Student: What is the target, and where does the binder sit?

Tutor: It is succinate dehydrogenase assembly factor 2 from Algiphilus, or possibly one domain of it. The site is a mostly helical surface that mixes hydrophobic and charged side chains.

Student: The target sequence is: MRRYTGRMTDTSIPRELRWRLRRGMKELDLVLTRWAEDCYAEASDESRQAFHALLDQEDPDLWSWLMGYRPPPPGVIADMIDDLRRYR

The starting minibinder, 89 residues long, is: SNKKKKAYDKFLKLMEKKAGDEKELKKLHKEAKKHFKEVKKSGASINDPNNPDGMKFISKLFDFVEKFEDLGGPDARELQDAFLDILFQ

This is the structural model for those sequences.
Amino acid sequence: MRRYTGRMTDTSIPRELRWRLRRGMKELDLVLTRWAEDCYAEASDESRQAFHALLDQEDPDLWSWLMGYRPPPPGVIADMIDDLRRYR
Amino acid sequence: SNKKKKAYDKFLKLMEKKAGDEKELKKLHKEAKKHFKEVKKSGASINDPNNPDGMKFISKLFDFVEKFEDLGGPDARELQDAFLDILFQ
């Protein structure tokens, strides 16, 4: 069994989460995957749960909120949308 | 509008730098420059859900990002950041 894959796997996300990030809209996939790869491992449990709650939403809703076409639901979804828009 | 222009100019500059001599990347860069001129002339916003040309432009910019990554291009992170700056103005 080989588990060593170098530095990138030290911060890699769970494979089940990576499956959920392949949603079919590539621009959206970039936004979600960038945050997950950089932030998920170091995020609080609350932030991880908020991200999973975000992933439960439909792609058209996610895109509308990210682009600012309409406001997201207040609370954890809105907070995560703000984080995604700011993160670089 | 100035903020949007700066984001577009930054991305176009990165496209030129990243394209080098690669024919498809150069083609995508030329097409993006043409679309940017059309967007600037019309005053259209890419954030306008009633303007389908905005999403076509976004998709063309992302085609460059994808192709660059497929070719194993270095420092793709910089290009991705510039793309996200365009999205989230």
């Amino acid at each position: 069994m080989r588990r060593y894959t170098g530095r990138m796997t030290d911060t890699s996300i769970p494979r089940e989460l990576r499956w959920r990030l392949r949603r079919g809209m590539k621009e959206l996939d970039l936004v979600l995957t960038r945050w997950a790869e950089d932030c998920y491992a170091e995020a609080s449990d609350e932030s991880r749960q908020a991200f999973h709650a975000l992933l439960d939403q439909e792609d058209p809703d996610l895109w509308s909120w990210l682009m600012g076409y309409r406001p997201p639901p207040p609370g954890v979804i809105a907070d995560m949308i703000d984080d995604l828009r700011r993160y670089r | 509008s100035n903020k949007k222009k700066k984001a577009y100019d930054k991305f176009l500059k990165l496209m030129e730098k990243k394209a080098g001599d690669e024919k498809e990347l150069k083609k995508l860069h030329k097409e993006a420059k043409k679309h940017f001129k059309e967007v600037k002339k019309s005053g259209a916003s890419i954030n306008d859900p009633n303007n389908p040309d905005g999403m076509k432009f976004i998709s063309k910019l992302f085609d460059f990002v994808e192709k660059f990554e497929d070719l194993g291009g270095p420092d793709a992170r910089e290009l991705q950041d510039a793309f996200l700056d365009i999205l989230f103005q």

How do they meet?

Tutor: Mainly through binder helices 3 and 4, which cover target L30, V31, W63, L66 and M67 and form salt bridges with target K26, R34, D38 and R88. All structures and binding effects here are a prediction model's presumably reasonable guesses, not measurements.

Student: Each step modifies the best design so far, the parent sequence. What happens with N47I, where a binder loop grazes target M67 and Y69?

Tutor: Predicted affinity decreases. I47 rests on target M67, but binder M55 loses target W63 and binder F83 loses target E27. The local gain may not repay the disturbance elsewhere.

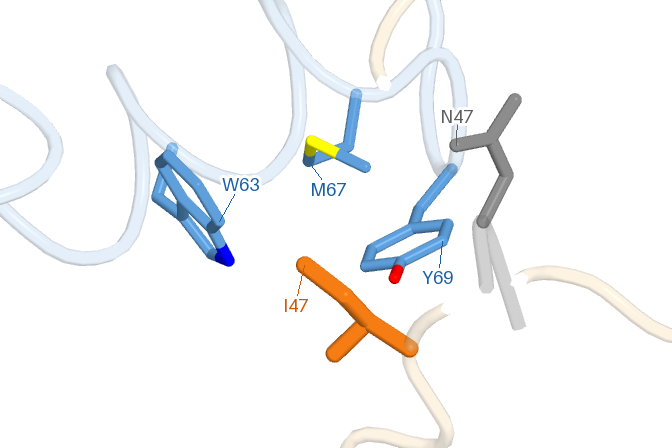
N47I near target W63, M67 and Y69, with the old side chain gray, the new one orange and target residues blue. In every panel, a dashed line is a polar contact in that particular model; the text goes by what most predictions agree on, which may be fewer bonds.

Student: And E66W+F88V? Binder E66 in helix 3 forms a salt bridge with target K26, while F88 in helix 4 lies against target V31, L66 and R85.

Tutor: This step ranks worse. W66 trades the salt bridge for contact with target M1, and V88 keeps only target R85. Lost charge pairing or lost hydrophobic coverage could each be responsible.

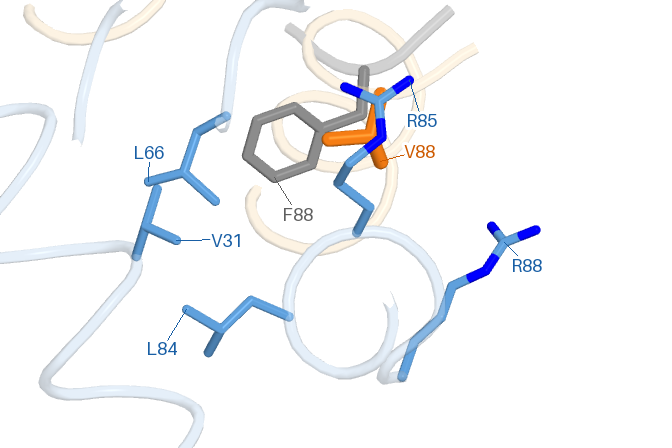
F88V with target V31, L66, L84, R85 and R88.

Student: What about Y8V+Q80E? Y8 in helix 1 has no consistent target contact, and Q80 in helix 4 touches target L30 and hydrogen-bonds to target R34.

Tutor: The pair is predicted to improve binding and gives the new parent sequence. E80 stays against target L30 and forms a salt bridge with R34. A similarly sized side chain that complements arginine's charge is a plausible explanation, though a contribution from Y8V cannot be excluded.

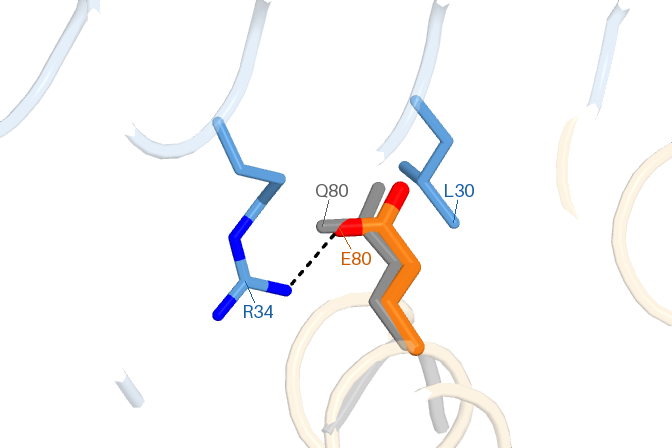
Q80E with target L30 and R34.

Student: How does F88D fare, replacing the ring that meets target V31, L66 and R85?

Tutor: It is a far poorer predicted binder. D88 retains only target R85, and binder L87 loses target W63. Both valine and aspartate give up this position's contacts with target V31 and L66, suggesting that the patch needs a large hydrophobic group. Aspartate probably adds the cost of a charge near nonpolar surface.

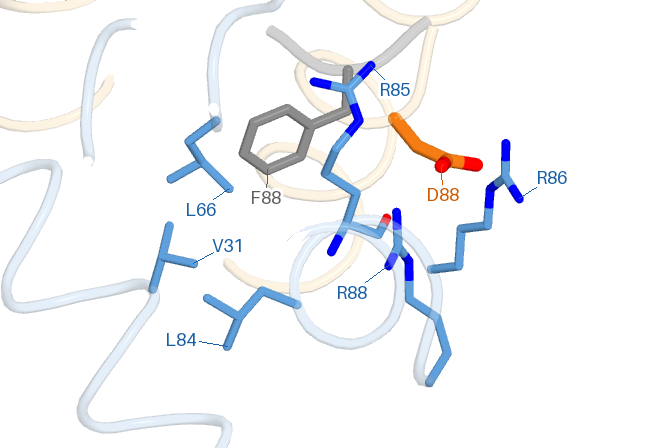
F88D with target V31, L66, L84, R85, R86 and R88.

Student: In helix 3, F62 sits against target K26, E27 and L30. What does F62L do?

Tutor: Predicted affinity increases, so F62L joins Y8V+Q80E in the parent sequence. L62 keeps target K26 and E27. Binder S59 gains a hydrogen bond to target K26, and binder L84 reaches target V31 and R34, although some contacts go, including binder E66's salt bridge. The smaller side chain may let the helices settle more comfortably.

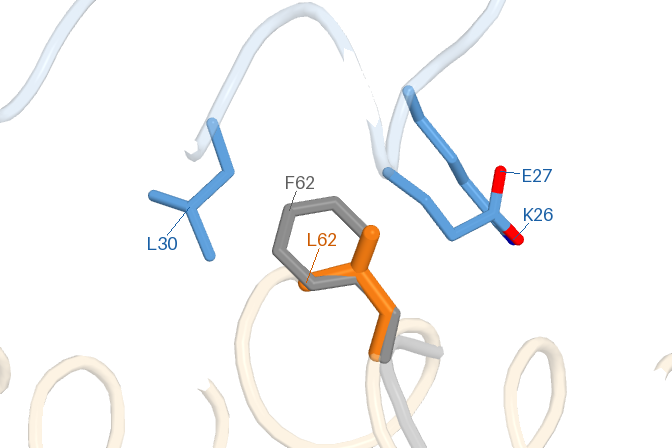
F62L with target K26, E27 and L30.

Student: And E69W+L87V? E69 in helix 3 only brushes target R3 and Y4, while L87 in helix 4 rests on target W63 and M67.

Tutor: Together they are predicted to impair binding. Yet W69 meets target R2, Y4 and G6, and V87 touches target V31, W63, L66 and M67. These broader contacts do not explain the decline, and neither substitution can be blamed separately.

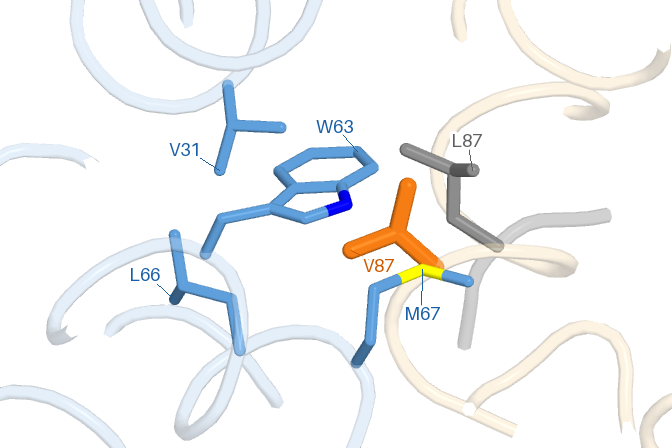
L87V with target V31, W63, L66 and M67.

Student: What about I46L+L84F? Binder loop residue I46 has no lasting target contact, and binder L84 in helix 4 meets target V31, R34 and R88.

Tutor: It ranks about the same, so the parent sequence stays. F84 keeps those partners, adding target L30 and a backbone hydrogen bond to target R88. There seems to be room for a ring, without evident benefit in this pairing.

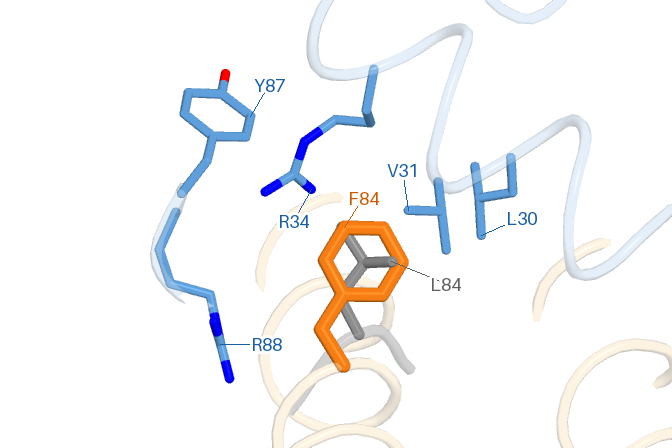
L84F with target L30, V31, R34, Y87 and R88.

Student: How about L62R+L71E? L62 lies against target K26 and E27, while L71, further along helix 3, has no regular target partner.

Tutor: Predicted affinity decreases sharply. R62 forms a salt bridge with target E27, but the binder shifts, and its S59 and D63 lose their hydrogen bond and salt bridge to target K26. Arginine may be too long here, though L71E could also disturb the binder's fold.

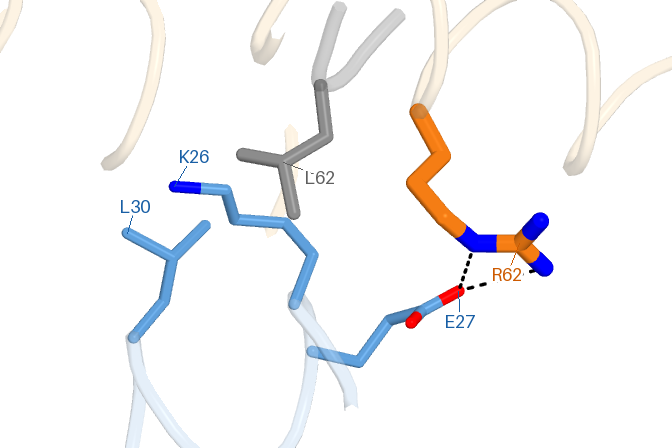
L62R with target K26, E27 and L30.

Student: And L62R+A76L, combining that substitution beside target K26 and E27 with one at A76, a helix 4 residue without steady target contact?

Tutor: This also ranks far worse. The bridge to target E27 forms again, the binder shifts, and the same bonds to target K26 break. The repetition points toward L62R, although neither step isolates it.

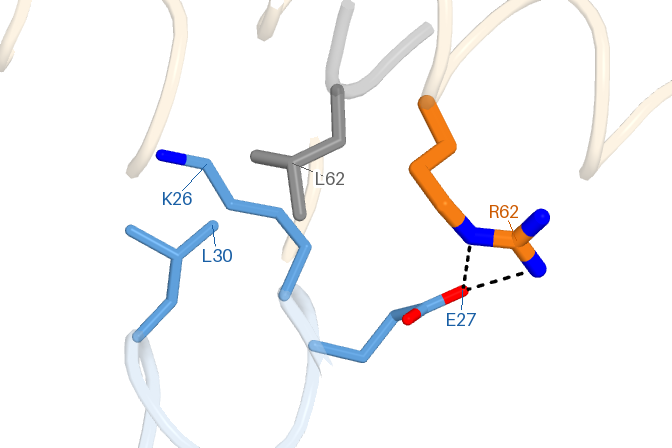
L62R, from L62R+A76L, with target K26, E27 and L30.

Student: L14 in binder helix 1 makes no sustained contact with the target. What comes of L14V?

Tutor: Predicted affinity is essentially unchanged, and the substitution is not kept. V14 also lacks a target partner, which probably explains the indifference despite some contact changes in helix 4.

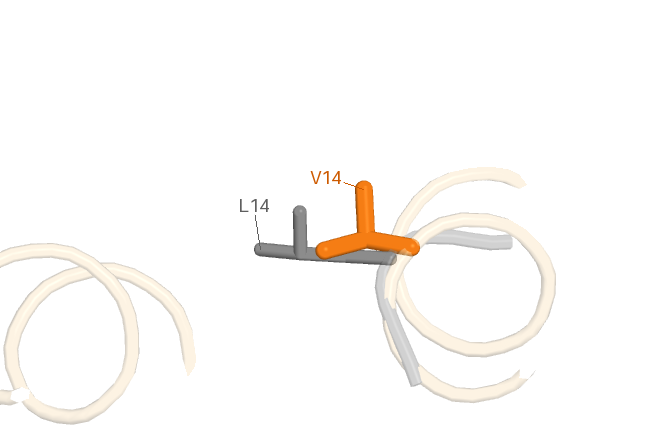
L14V, with no target residue near enough to draw.

Student: What about N47K? In the parent sequence, this loop asparagine only skims target Y69.

Tutor: It is a comparable predicted binder, so N47 stays. K47 touches target M67 and makes a backbone hydrogen bond to target Y69, but also approaches the positive target R85. Repulsion may cancel the gains.

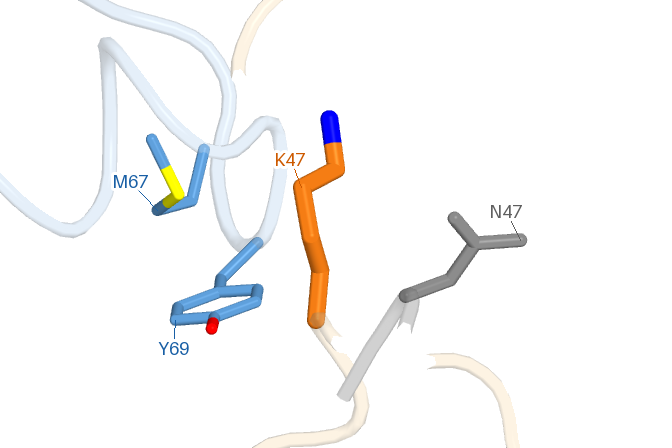
N47K with target M67 and Y69.

Student: How does L62W do, replacing the leucine against target K26 and E27?

Tutor: It is predicted to impair binding severely. W62 meets target K26 and L30, the binder moves, and its S59 and D63 again lose their bonds to target K26. With leucine ahead of phenylalanine, and the tryptophan and arginine variants far behind, limited space is a likely explanation.

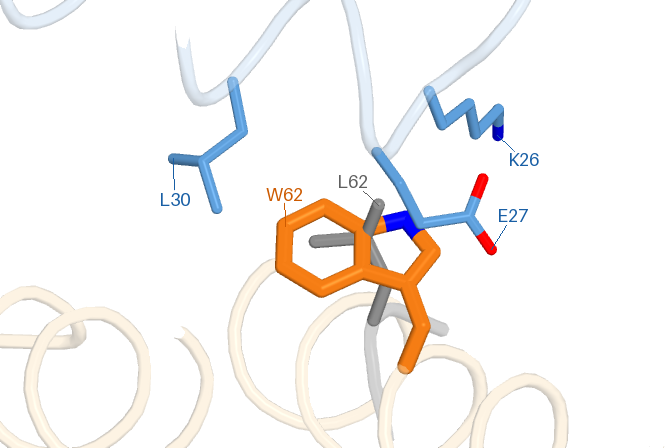
L62W with target K26, E27 and L30.

Student: And S59L+E69F, both in helix 3? S59 hydrogen-bonds to target K26, and E69 lightly touches target R3 and Y4.

Tutor: The result is a poorer predicted binder. L59 merely grazes target K26 and E27, while F69 rests on target R2. Leucine's side chain cannot replace serine's hydrogen bond, which may matter. However, both steps that put an aromatic residue at 69 rank worse, so E69F may share responsibility.

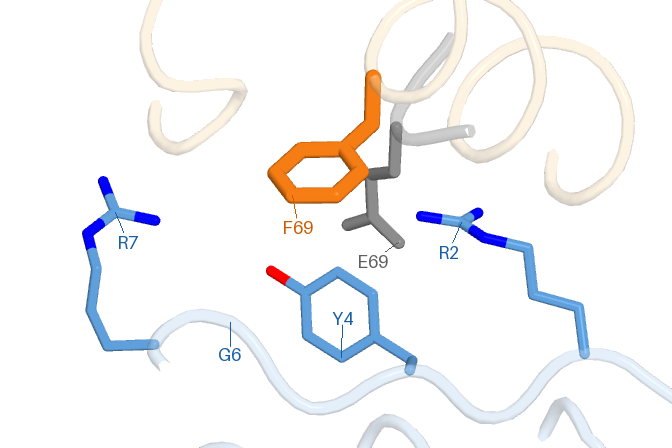
E69F with target R2, Y4, G6 and R7.

Student: What does I46L do alone, at that loop position without a steady target partner?

Tutor: It ranks level with the parent sequence and is not carried forward. L46 gains no consistent contact either. This suggests that the earlier I46L+L84F combines two roughly neutral substitutions.

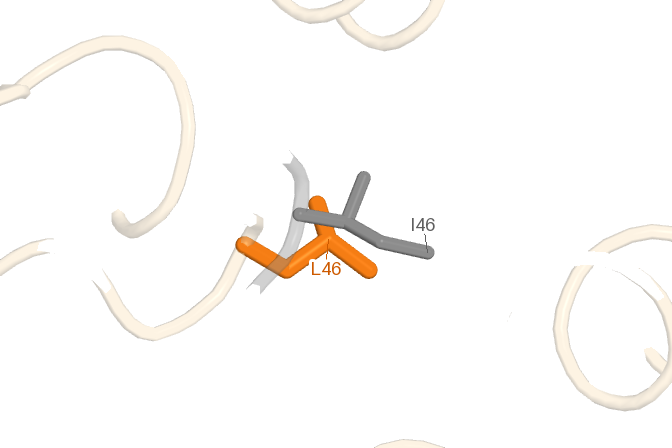
I46L, with no target residue within drawing range.

Student: M55 in helix 3 now makes only glancing contact with target M25 and W63. What about M55Q?

Tutor: Predicted affinity decreases. Q55 has no stable target contact, binder L84 loses target V31, and binder F88 loses target M67. Those two losses also accompany the neutral L14V, so they are a weak explanation. Methionine may provide nonpolar support that polar glutamine cannot.

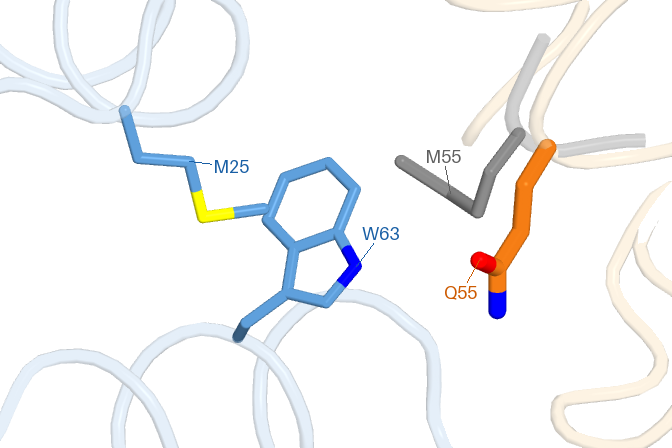
M55Q with target M25 and W63.

Student: And D21N, at a binder loop position with no persistent target contact?

Tutor: It is predicted to leave binding about the same and is not adopted. N21 does not engage the target either, so this charge probably matters little to the interface.

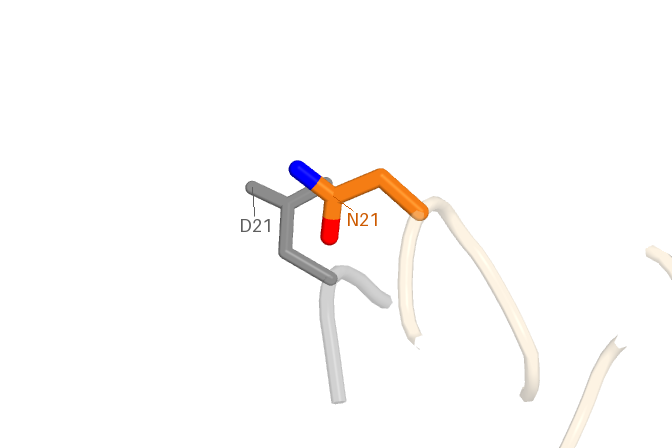
D21N, with no target residue close enough to show.

Student: Which design comes out best overall?

Tutor: The one carrying Y8V+F62L+Q80E. It ranks far better than the start, and its interface is predicted with confidence. Its sequence is: SNKKKKAVDKFLKLMEKKAGDEKELKKLHKEAKKHFKEVKKSGASINDPNNPDGMKFISKLLDFVEKFEDLGGPDARELEDAFLDILFQ

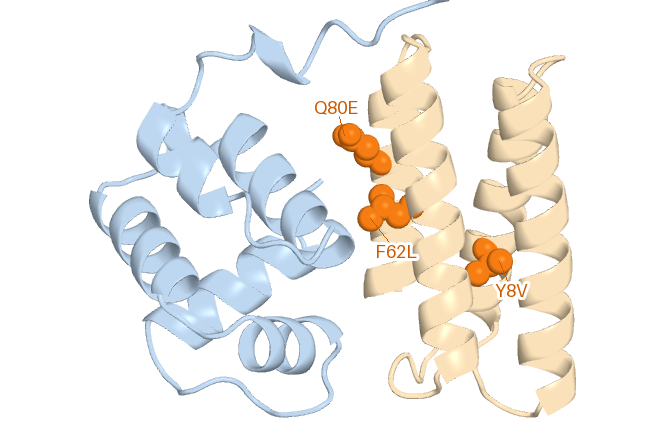
The final complex, with the target pale blue, the binder pale orange and the side chains changed by Y8V+F62L+Q80E as orange spheres.

Student: So what does this target want from a binder?

Tutor: The predictions favor a hydrophobic face on helix 4, where binder F83, L84, L87 and F88 cover target L30, V31, W63, L66 and M67. Position 88 appears to need a large nonpolar side chain, while 84 accepts leucine or phenylalanine. Complementary charges accompany this face: binder E80 pairs with target R7 and R34, D81 with target R34, D85 with target R88, and R77 with target D38.

On helix 3, they favor a modest hydrophobic residue such as leucine at 62, polar S59 and acidic D63 to hold target K26, and methionine over glutamine at 55. They disfavor bulky or long side chains at 62, small or acidic ones at 88, isoleucine at 47 and, less certainly, aromatics at 69. Extra contacts alone do not ensure higher predicted affinity, especially when they displace existing ones.